# Shaping a nanobody against a DNA glycosylase

The target was the G:T/U mismatch-specific DNA glycosylase from Nitrospirota.

Target sequence: MTKQPLLPDHLRPELNIVFVGINPGRRSAELGHHYAGHSNRFWKLIYDANLVPEPLSYRDDGRLPEWGLGLTNLVSRSTASMASLTLQDYATSRLVLMEKILRYRPRVVALLGMTLYPILFPLEPKQAGRKPGPQPTTLCDATIVLLPNPSGRNASYPYHSMLEAFRTLTPWAKSGLKSRP

Starting nanobody, numbered sequentially along the chain: EVQLVESGGGLVQPGGSLTLSCAASGFPFMTYYMAWYRQAPGKKRELVAGINYSDITYYMDSVKGRFTISRDNAKNSVYLQMNSLRAEDTAVYYCATLSFSGKRVPLESEFRLWGQGTLVTVSS

In silico complex, binder last:
Amino acid sequence: MTKQPLLPDHLRPELNIVFVGINPGRRSAELGHHYAGHSNRFWKLIYDANLVPEPLSYRDDGRLPEWGLGLTNLVSRSTASMASLTLQDYATSRLVLMEKILRYRPRVVALLGMTLYPILFPLEPKQAGRKPGPQPTTLCDATIVLLPNPSGRNASYPYHSMLEAFRTLTPWAKSGLKSRP
Amino acid sequence: EVQLVESGGGLVQPGGSLTLSCAASGFPFMTYYMAWYRQAPGKKRELVAGINYSDITYYMDSVKGRFTISRDNAKNSVYLQMNSLRAEDTAVYYCATLSFSGKRVPLESEFRLWGQGTLVTVSS
Repeated sequence: MTKQPLLPDHLRPELNIVFVGINPGRRSAELGHHYAGHSNRFWKLIYDANLVPEPLSYRDDGRLPEWGLGLTNLVSRSTASMASLTLQDYATSRLVLMEKILRYRPRVVALLGMTLYPILFPLEPKQAGRKPGPQPTTLCDATIVLLPNPSGRNASYPYHSMLEAFRTLTPWAKSGLKSRP
Repeated sequence: EVQLVESGGGLVQPGGSLTLSCAASGFPFMTYYMAWYRQAPGKKRELVAGINYSDITYYMDSVKGRFTISRDNAKNSVYLQMNSLRAEDTAVYYCATLSFSGKRVPLESEFRLWGQGTLVTVSS
């Protein structure tokens, strides 16, 4: 039997913004493309937030570095829930992410999911990371921006609130992209 | 239980040696920057030594060649070997950590977790 291919990262040196998801969804892993779930709002959000100049789909994930954007996940396993991960799993995943950040040196690490903040920064006060947007904490000198999970099943963040969170990335967006009315 | 616990302090003669230990629990130790600070009576707390996740070390000038920091990720512990001790090394020594700072030495304000301290007295 042929093993399913891993979901490839889309990383290049010196990207403006690297998006970090929790783990690949099932459909994303099957198709080999990021945020391919039928209800996922990621692709519409980056367009509406003026981070890319044209509407894109999951098939375009490899093109994001053209606009200074990158894609990775904290955990590579698509079938594991957050609840099934051990402290050692998080330590290993965190180290791998930190080595990617040190290697590629992005300006911003955008965490896609509010739950990623306490996982990556367990020593911060319990009140930290409760609001989307830029955080005072850095990771390997990269600015941390915390965003809601873009899944369409995320009832805590209606689309307009999610879009306002994504728009906090605008200061780091690639030069020459224009806000749309 | 997220904590750092120091041990190994005590009274020692000038020229003597001590090994301080710091046991960590409750966080994924192997990716964390670990540091030893010290505070003598009436003085500001100062960074003595640090070690990052890949074993790159820092030492303050006055302890270079005399002190060695090391870590054991299997035991979730960091150590400070102190040799050729001098009276001016007398202080309470604190173990401290933060999530991650890359290869640069962190600022004191970036440290999130501190131990209770262990007293080192260097006296005749």

All structures and binding effects here were computed rather than measured, and may be mistaken.

## CDR3 and the target's Leu123–Glu124 loop

Round one changed the binder's Arg112 to Tyr. The arginine had rested against target Leu123 and Glu124, forming a salt bridge with the glutamate. The prediction marked this variant as strongly affinity-lowering, so the start remained the parent sequence. No reliable bound arrangement emerged, leaving the missing charge pair only a plausible explanation.

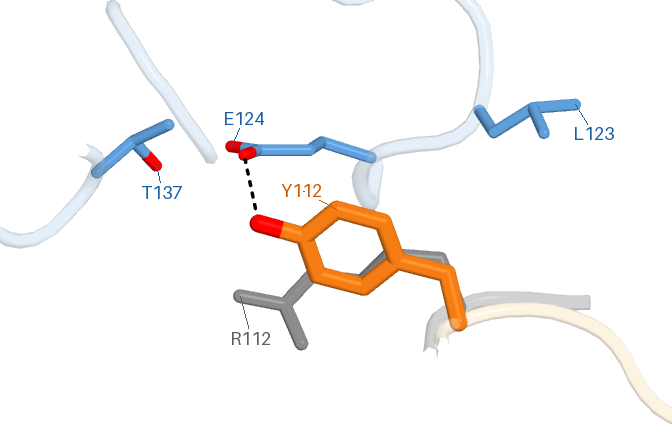
Arg112 to Tyr near target Leu123, Glu124 and Thr137, with the old side chain gray, the new one orange and target residues blue. Each close-up shows one of several predicted models, with close polar atoms joined by dashes; the text follows the consensus of the predictions, so the two can differ.

## CDR1, CDR2 and the target's helix

Round two combined Met30 to Ile, Tyr53 to Phe and Leu98 to Gly. Met30 had grazed the target's helix, Tyr53 had lain against its Leu95, Glu99 and Leu102, and Leu98 had no lasting contact. The computed verdict for binding was improvement, and all three mutations were carried forward.

Phe53 additionally reached target Met98 and Cys140, while the backbones of binder Gly102 and Lys103 hydrogen-bonded to target Asp141. Phenylalanine may have suited this largely nonpolar patch, and glycine may have let CDR3 settle, but no single mutation could be credited.

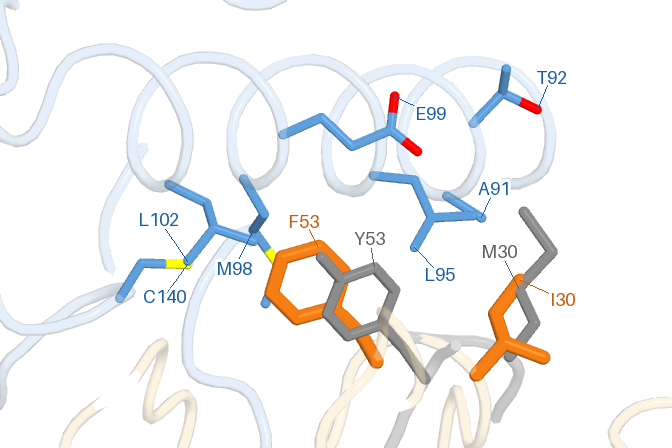
Tyr53 to Phe and Met30 to Ile near target Leu95, Met98, Glu99, Leu102 and Cys140.

Round three tried Thr31 to Ala, Phe53 to Tyr and Asp55 to Gly. Thr31 had touched target Arg94, Leu95 and Met98, Phe53 had covered the patch just described, and Asp55 had no regular partner. Compared with the parent sequence, this binder showed about the same predicted affinity and was set aside.

Tyr53 hydrogen-bonded to target Glu99, but Ala31 lost target Met98, and both backbone bonds to target Asp141 disappeared. Gains and losses may have cancelled.

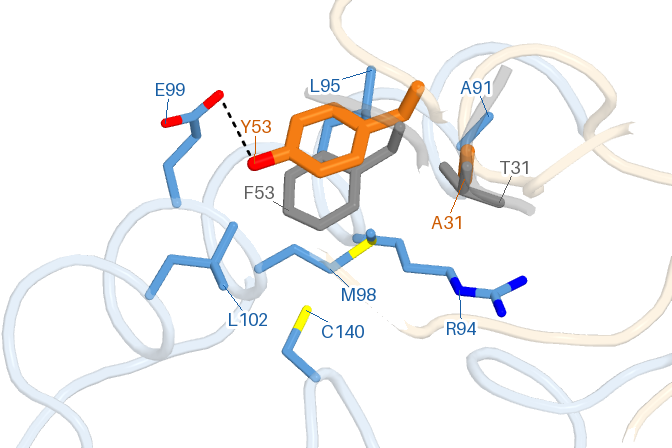
Phe53 to Tyr and Thr31 to Ala near target Arg94, Leu95, Met98 and Glu99.

## CDR3 between the target's Asp141 and Glu124

Round four changed Phe100 to Tyr. The phenylalanine had contacted target Met98, Phe121 and Leu139, with a backbone hydrogen bond to target Cys140. This binder was predicted to bind more strongly than the parent sequence, and replaced it.

Tyr100 traded those contacts for a hydrogen bond to target Asp141, while CDR1 gained contacts with target Ala91 and Arg94. The benefit probably reflected this wider adjustment as well as the added hydroxyl.

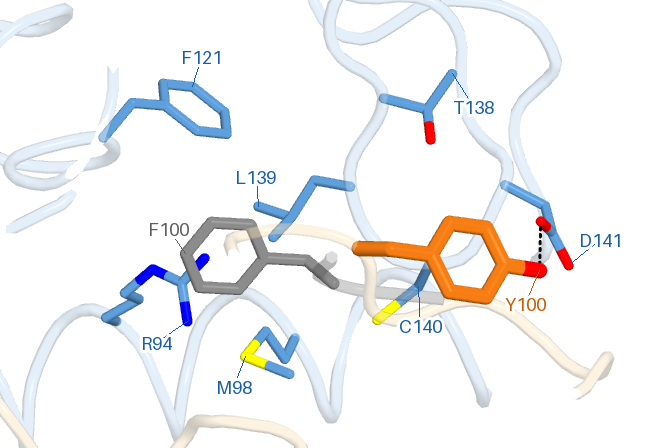
Phe100 to Tyr near target Met98, Phe121, Leu139, Cys140 and Asp141.

Round five took Ser99 to Gly, at a serine that had hydrogen-bonded to target Glu124. The modelled interaction kept roughly the strength of the parent sequence, which stayed in place. Gly99 only brushed the glutamate, and binder Ser101 lost its bond to target Cys140. Apparently neither bond was indispensable.

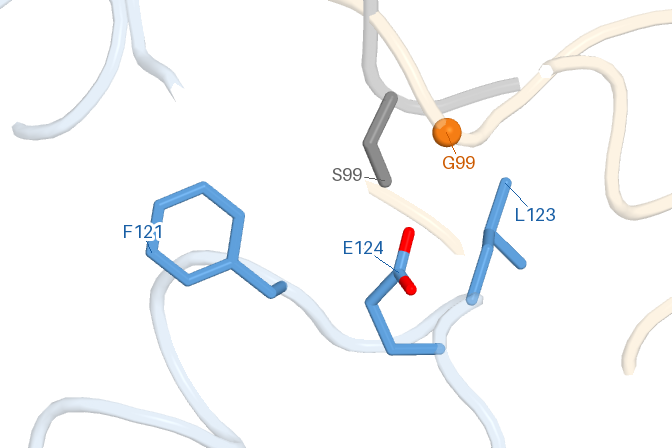
Ser99 to Gly near target Phe121, Leu123 and Glu124.

Round six tried Arg112 to Tyr in the newer parent sequence, where arginine still touched target Leu123 and paired with Glu124. The variant was classed as strongly affinity-lowering in the prediction and was dropped.

Tyr112 lay against target Leu123, Glu124 and Pro125, but the salt bridge was gone, as were hydrogen bonds elsewhere to target Arg94 and Asp141. Aromatic packing seemed a poor substitute for the positive charge.

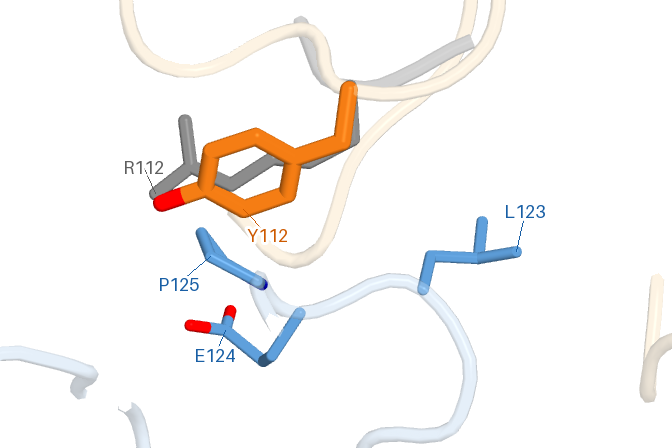
Arg112 to Tyr near target Leu123, Glu124 and Pro125.

## CDR1 and CDR3 along the target's loops

Round seven changed Tyr32 to Phe, where the ring had sat against target Arg94, Pro122 and Leu123. With this mutation, the predicted verdict was improved binding, and Phe32 was kept.

The ring retained all three partners, while binder Thr97 gained packing with target Leu123, and binder Ser99 with target Glu124. This site appeared to value the ring itself, and shedding the hydroxyl may have allowed a closer fit nearby.

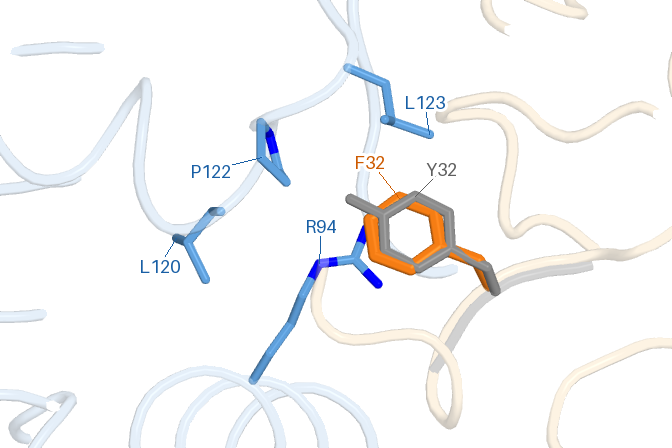
Tyr32 to Phe near target Arg94, Pro122 and Leu123.

Round eight combined Gly26 to Val, Pro28 to Leu and Ser101 to Met. Gly26 had skimmed target Leu87, Pro28 had touched target Ala91 and Pro122, and Ser101 had bonded to the backbone of target Cys140. Relative to the parent sequence, the binder showed a predicted loss of affinity and was discarded.

Met101 found target Met98, Phe121 and Leu139, but Leu28 gave up the proline's packing, and binder Phe27 left target Leu123. A loosened CDR1 may have outweighed the new hydrophobic contacts.

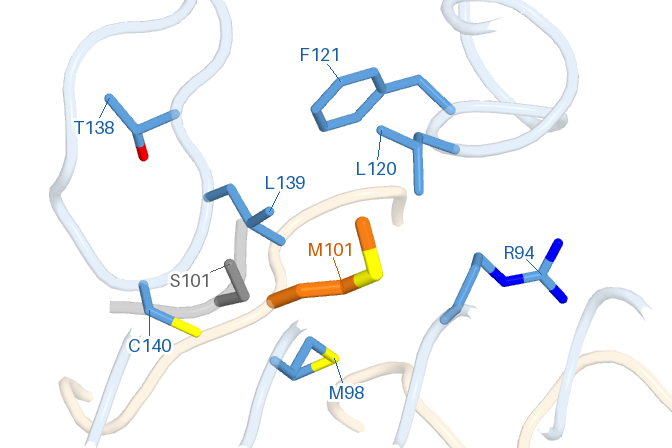
Ser101 to Met near target Met98, Phe121, Leu139 and Cys140.

Round nine changed Gly98 to Ser, where glycine had only just reached target Leu123. This binder was expected to bind more weakly than the parent sequence, so glycine stayed.

Ser98 made no persistent contact, and its neighbours Thr97 and Ser99 let go of target Leu123 and Glu124. Glycine probably permitted a loop shape that a side chain disturbed.

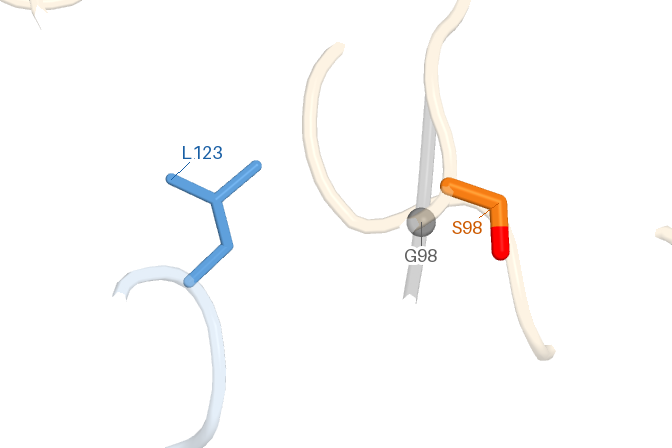
Gly98 to Ser near target Leu123.

Round ten joined Gly98 to Ser with Lys103 to Arg and Leu113 to Val. Gly98 and Leu113 had grazed target Leu123, while Lys103 had bonded through its backbone to target Asp141, near the like-charged target Arg105. The computed interaction lost much strength against the parent sequence, and none of the mutations was kept.

Arg103 preserved the lysine's contacts and Val113 met target Leu123, but the losses around Ser98 recurred. The contacts did not explain why this drop exceeded that of serine alone.

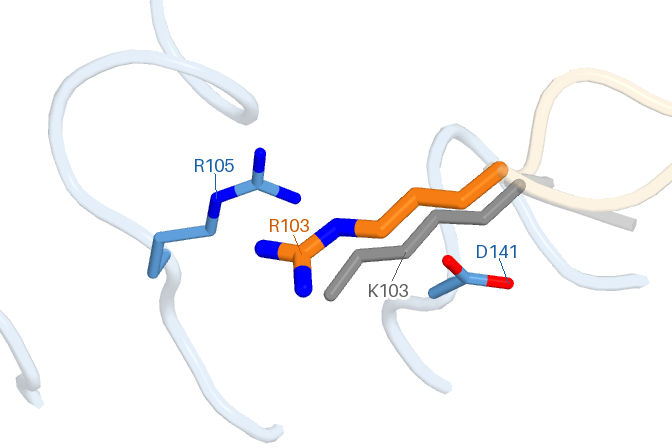
Lys103 to Arg near target Arg105 and Asp141.

Round eleven changed Arg112 to Ala, again at the residue touching target Leu123 and salt-bridged to Glu124. The prediction labelled the variant affinity-lowering, and arginine stayed. Ala112 scarcely reached the leucine and had no charge to offer the glutamate. Its penalty was smaller than tyrosine's, suggesting that a bulky ring added a cost beyond the lost salt bridge.

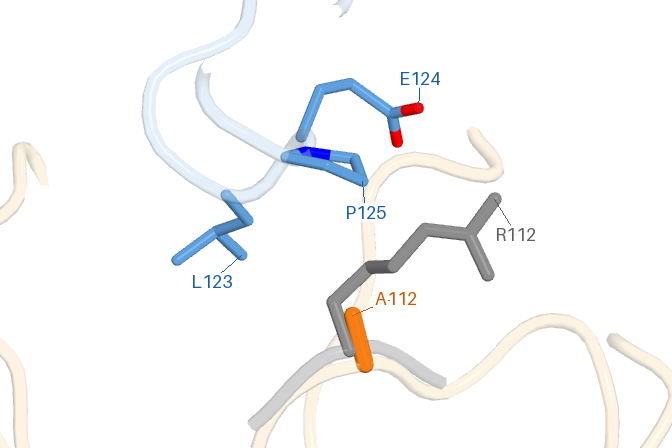
Arg112 to Ala near target Leu123, Glu124 and Pro125.

Round twelve brought Phe27 to Asn, Pro28 to Leu and Phe32 to Leu. Between them, the old residues had covered target Ala91, Arg94, Pro122 and Leu123. The modelled verdict for binding was impairment, and the parent sequence stood.

The binder shifted on the target. Leu28 now leaned on target Pro122 and Leu123, while Asn27 and Leu32 made only glancing contacts and binder Thr31 lost its hydrogen bonds to target Arg94. The three original rings may together have held CDR1 in position.

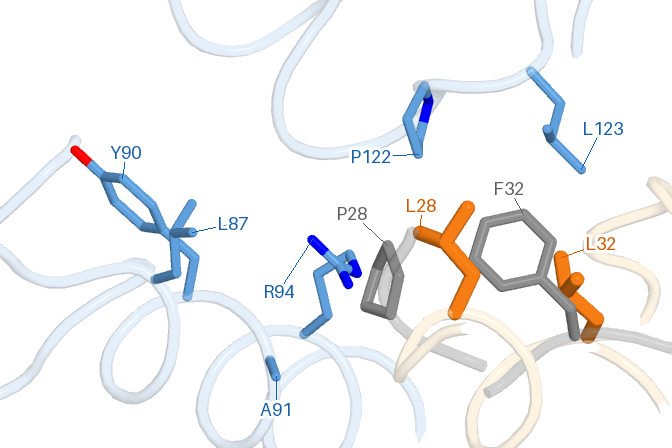
Pro28 to Leu and Phe32 to Leu near target Ala91, Arg94, Pro122 and Leu123.

## Around the target's Glu99, Arg94 and Asp141

Round thirteen changed Ser54 to Arg in CDR2, where serine had no consistent target contact. Compared with the parent sequence, this binder showed a gain in predicted affinity, and Arg54 was carried forward.

The arginine formed a salt bridge with target Glu99 and lay along target Leu102. Its length probably brought both within reach, with a charged tip suited to the acid and a hydrocarbon stem suited to the leucine.

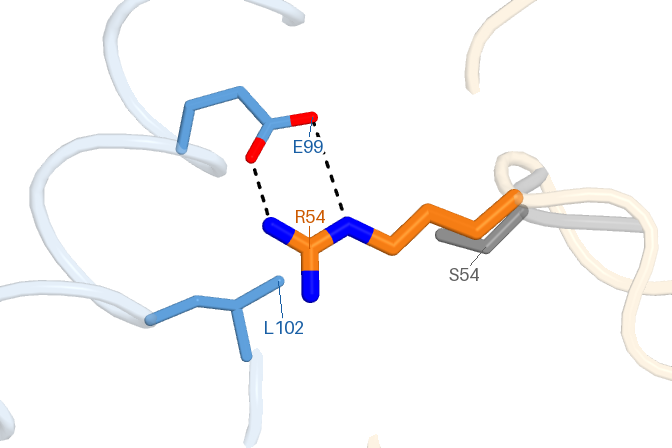
Ser54 to Arg near target Glu99 and Leu102.

Round fourteen took Phe32 to Asp, at the ring contacting target Arg94, Pro122 and Leu123. This binder was predicted to bind far more weakly than the parent sequence and was rejected.

Asp32 made a salt bridge with target Arg94, but the ring's packing vanished, and binder Pro28 and Ser99 also lost contacts. A new charge pair apparently could not repay the lost packing and the cost of placing a carboxylate beside nonpolar residues.

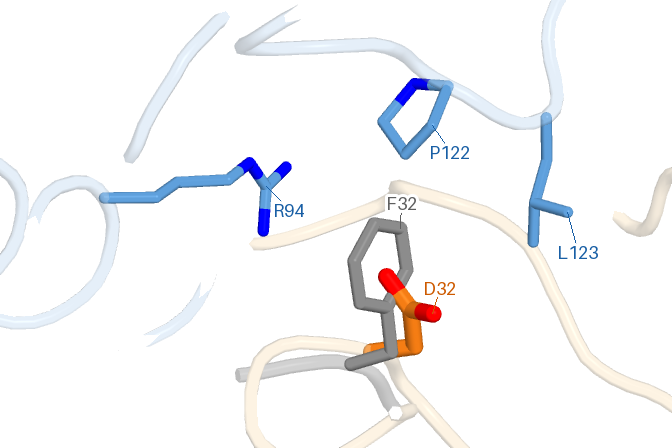
Phe32 to Asp near target Arg94, Pro122 and Leu123.

Round fifteen combined Thr31 to Ala, Arg54 to Ser and Gly98 to Leu. Thr31 had nestled against the helix and hydrogen-bonded to target Arg94, Arg54 had engaged target Glu99 and Leu102, and Gly98 had brushed target Leu123. The predicted interaction weakened sharply against the parent sequence, which was retained.

The variant could not be placed on the target with confidence. Earlier single mutations suggested that losing Arg54 and Gly98 both mattered, but the share of Thr31 remained unclear.

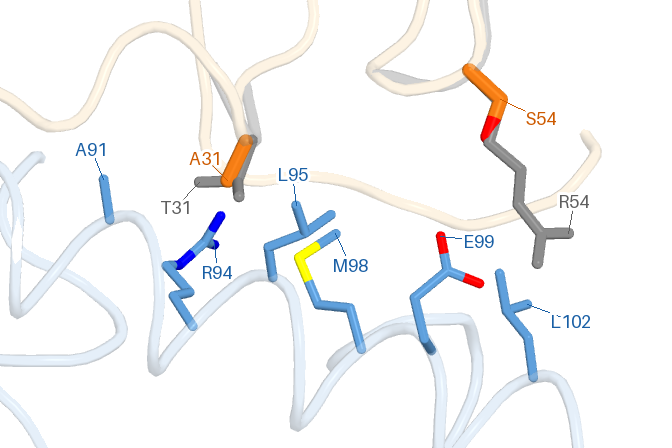
Thr31 to Ala and Arg54 to Ser, laid onto the parent sequence's pose, near target Arg94, Met98, Glu99 and Leu102.

Round sixteen changed Ser101 to Asp, where serine had hydrogen-bonded to the backbone of target Cys140. The variant was computed to be strongly affinity-lowering, so serine stayed.

Asp101 lost that bond and sat close to target Asp141, while binder Pro28, Arg54 and Ser99 each lost a contact. Repulsion between the two acids was the likely cause, and new contacts from binder Tyr100 to target Phe121 and Leu123 did not compensate.

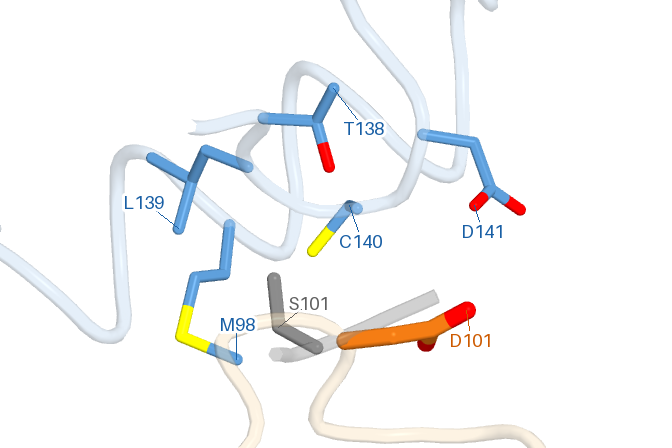
Ser101 to Asp near target Leu139, Cys140 and Asp141.

## The whole interface

The best design came from round thirteen and was predicted to bind far better than the start. It carried Met30 to Ile, Tyr32 to Phe, Tyr53 to Phe, Ser54 to Arg, Leu98 to Gly and Phe100 to Tyr.

Final sequence: EVQLVESGGGLVQPGGSLTLSCAASGFPFITFYMAWYRQAPGKKRELVAGINFRDITYYMDSVKGRFTISRDNAKNSVYLQMNSLRAEDTAVYYCATGSYSGKRVPLESEFRLWGQGTLVTVSS

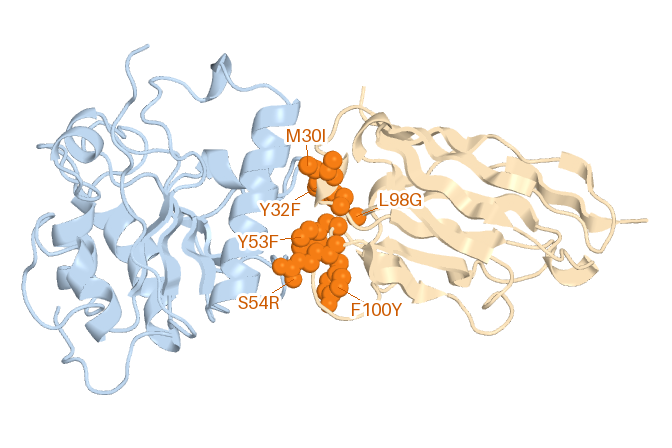
The final complex, with the target pale blue, the binder pale orange and side chains that differ from the start as orange spheres.

So what did this target want? The predictions favored nonpolar rings on its hydrophobic patches: binder Phe32 against target Arg94, Pro122 and Leu123, and binder Phe53 against target Leu95, Met98 and Leu102. The binder's Phe27, Pro28, Ile30 and Thr31 completed that surface, though these, like Phe53, were only ever mutated in groups.

They also favored arginines at binder positions 54 and 112, facing target Glu99 and Glu124. Within CDR3, they preferred glycine at 98, probably for loop shape, tyrosine at 100 to bond with target Asp141, and a small, neutral serine at 101.

What they disfavored was an acid at binder position 32 or 101, a side chain at 98, an uncharged replacement at 112, and stripping CDR1 of its rings.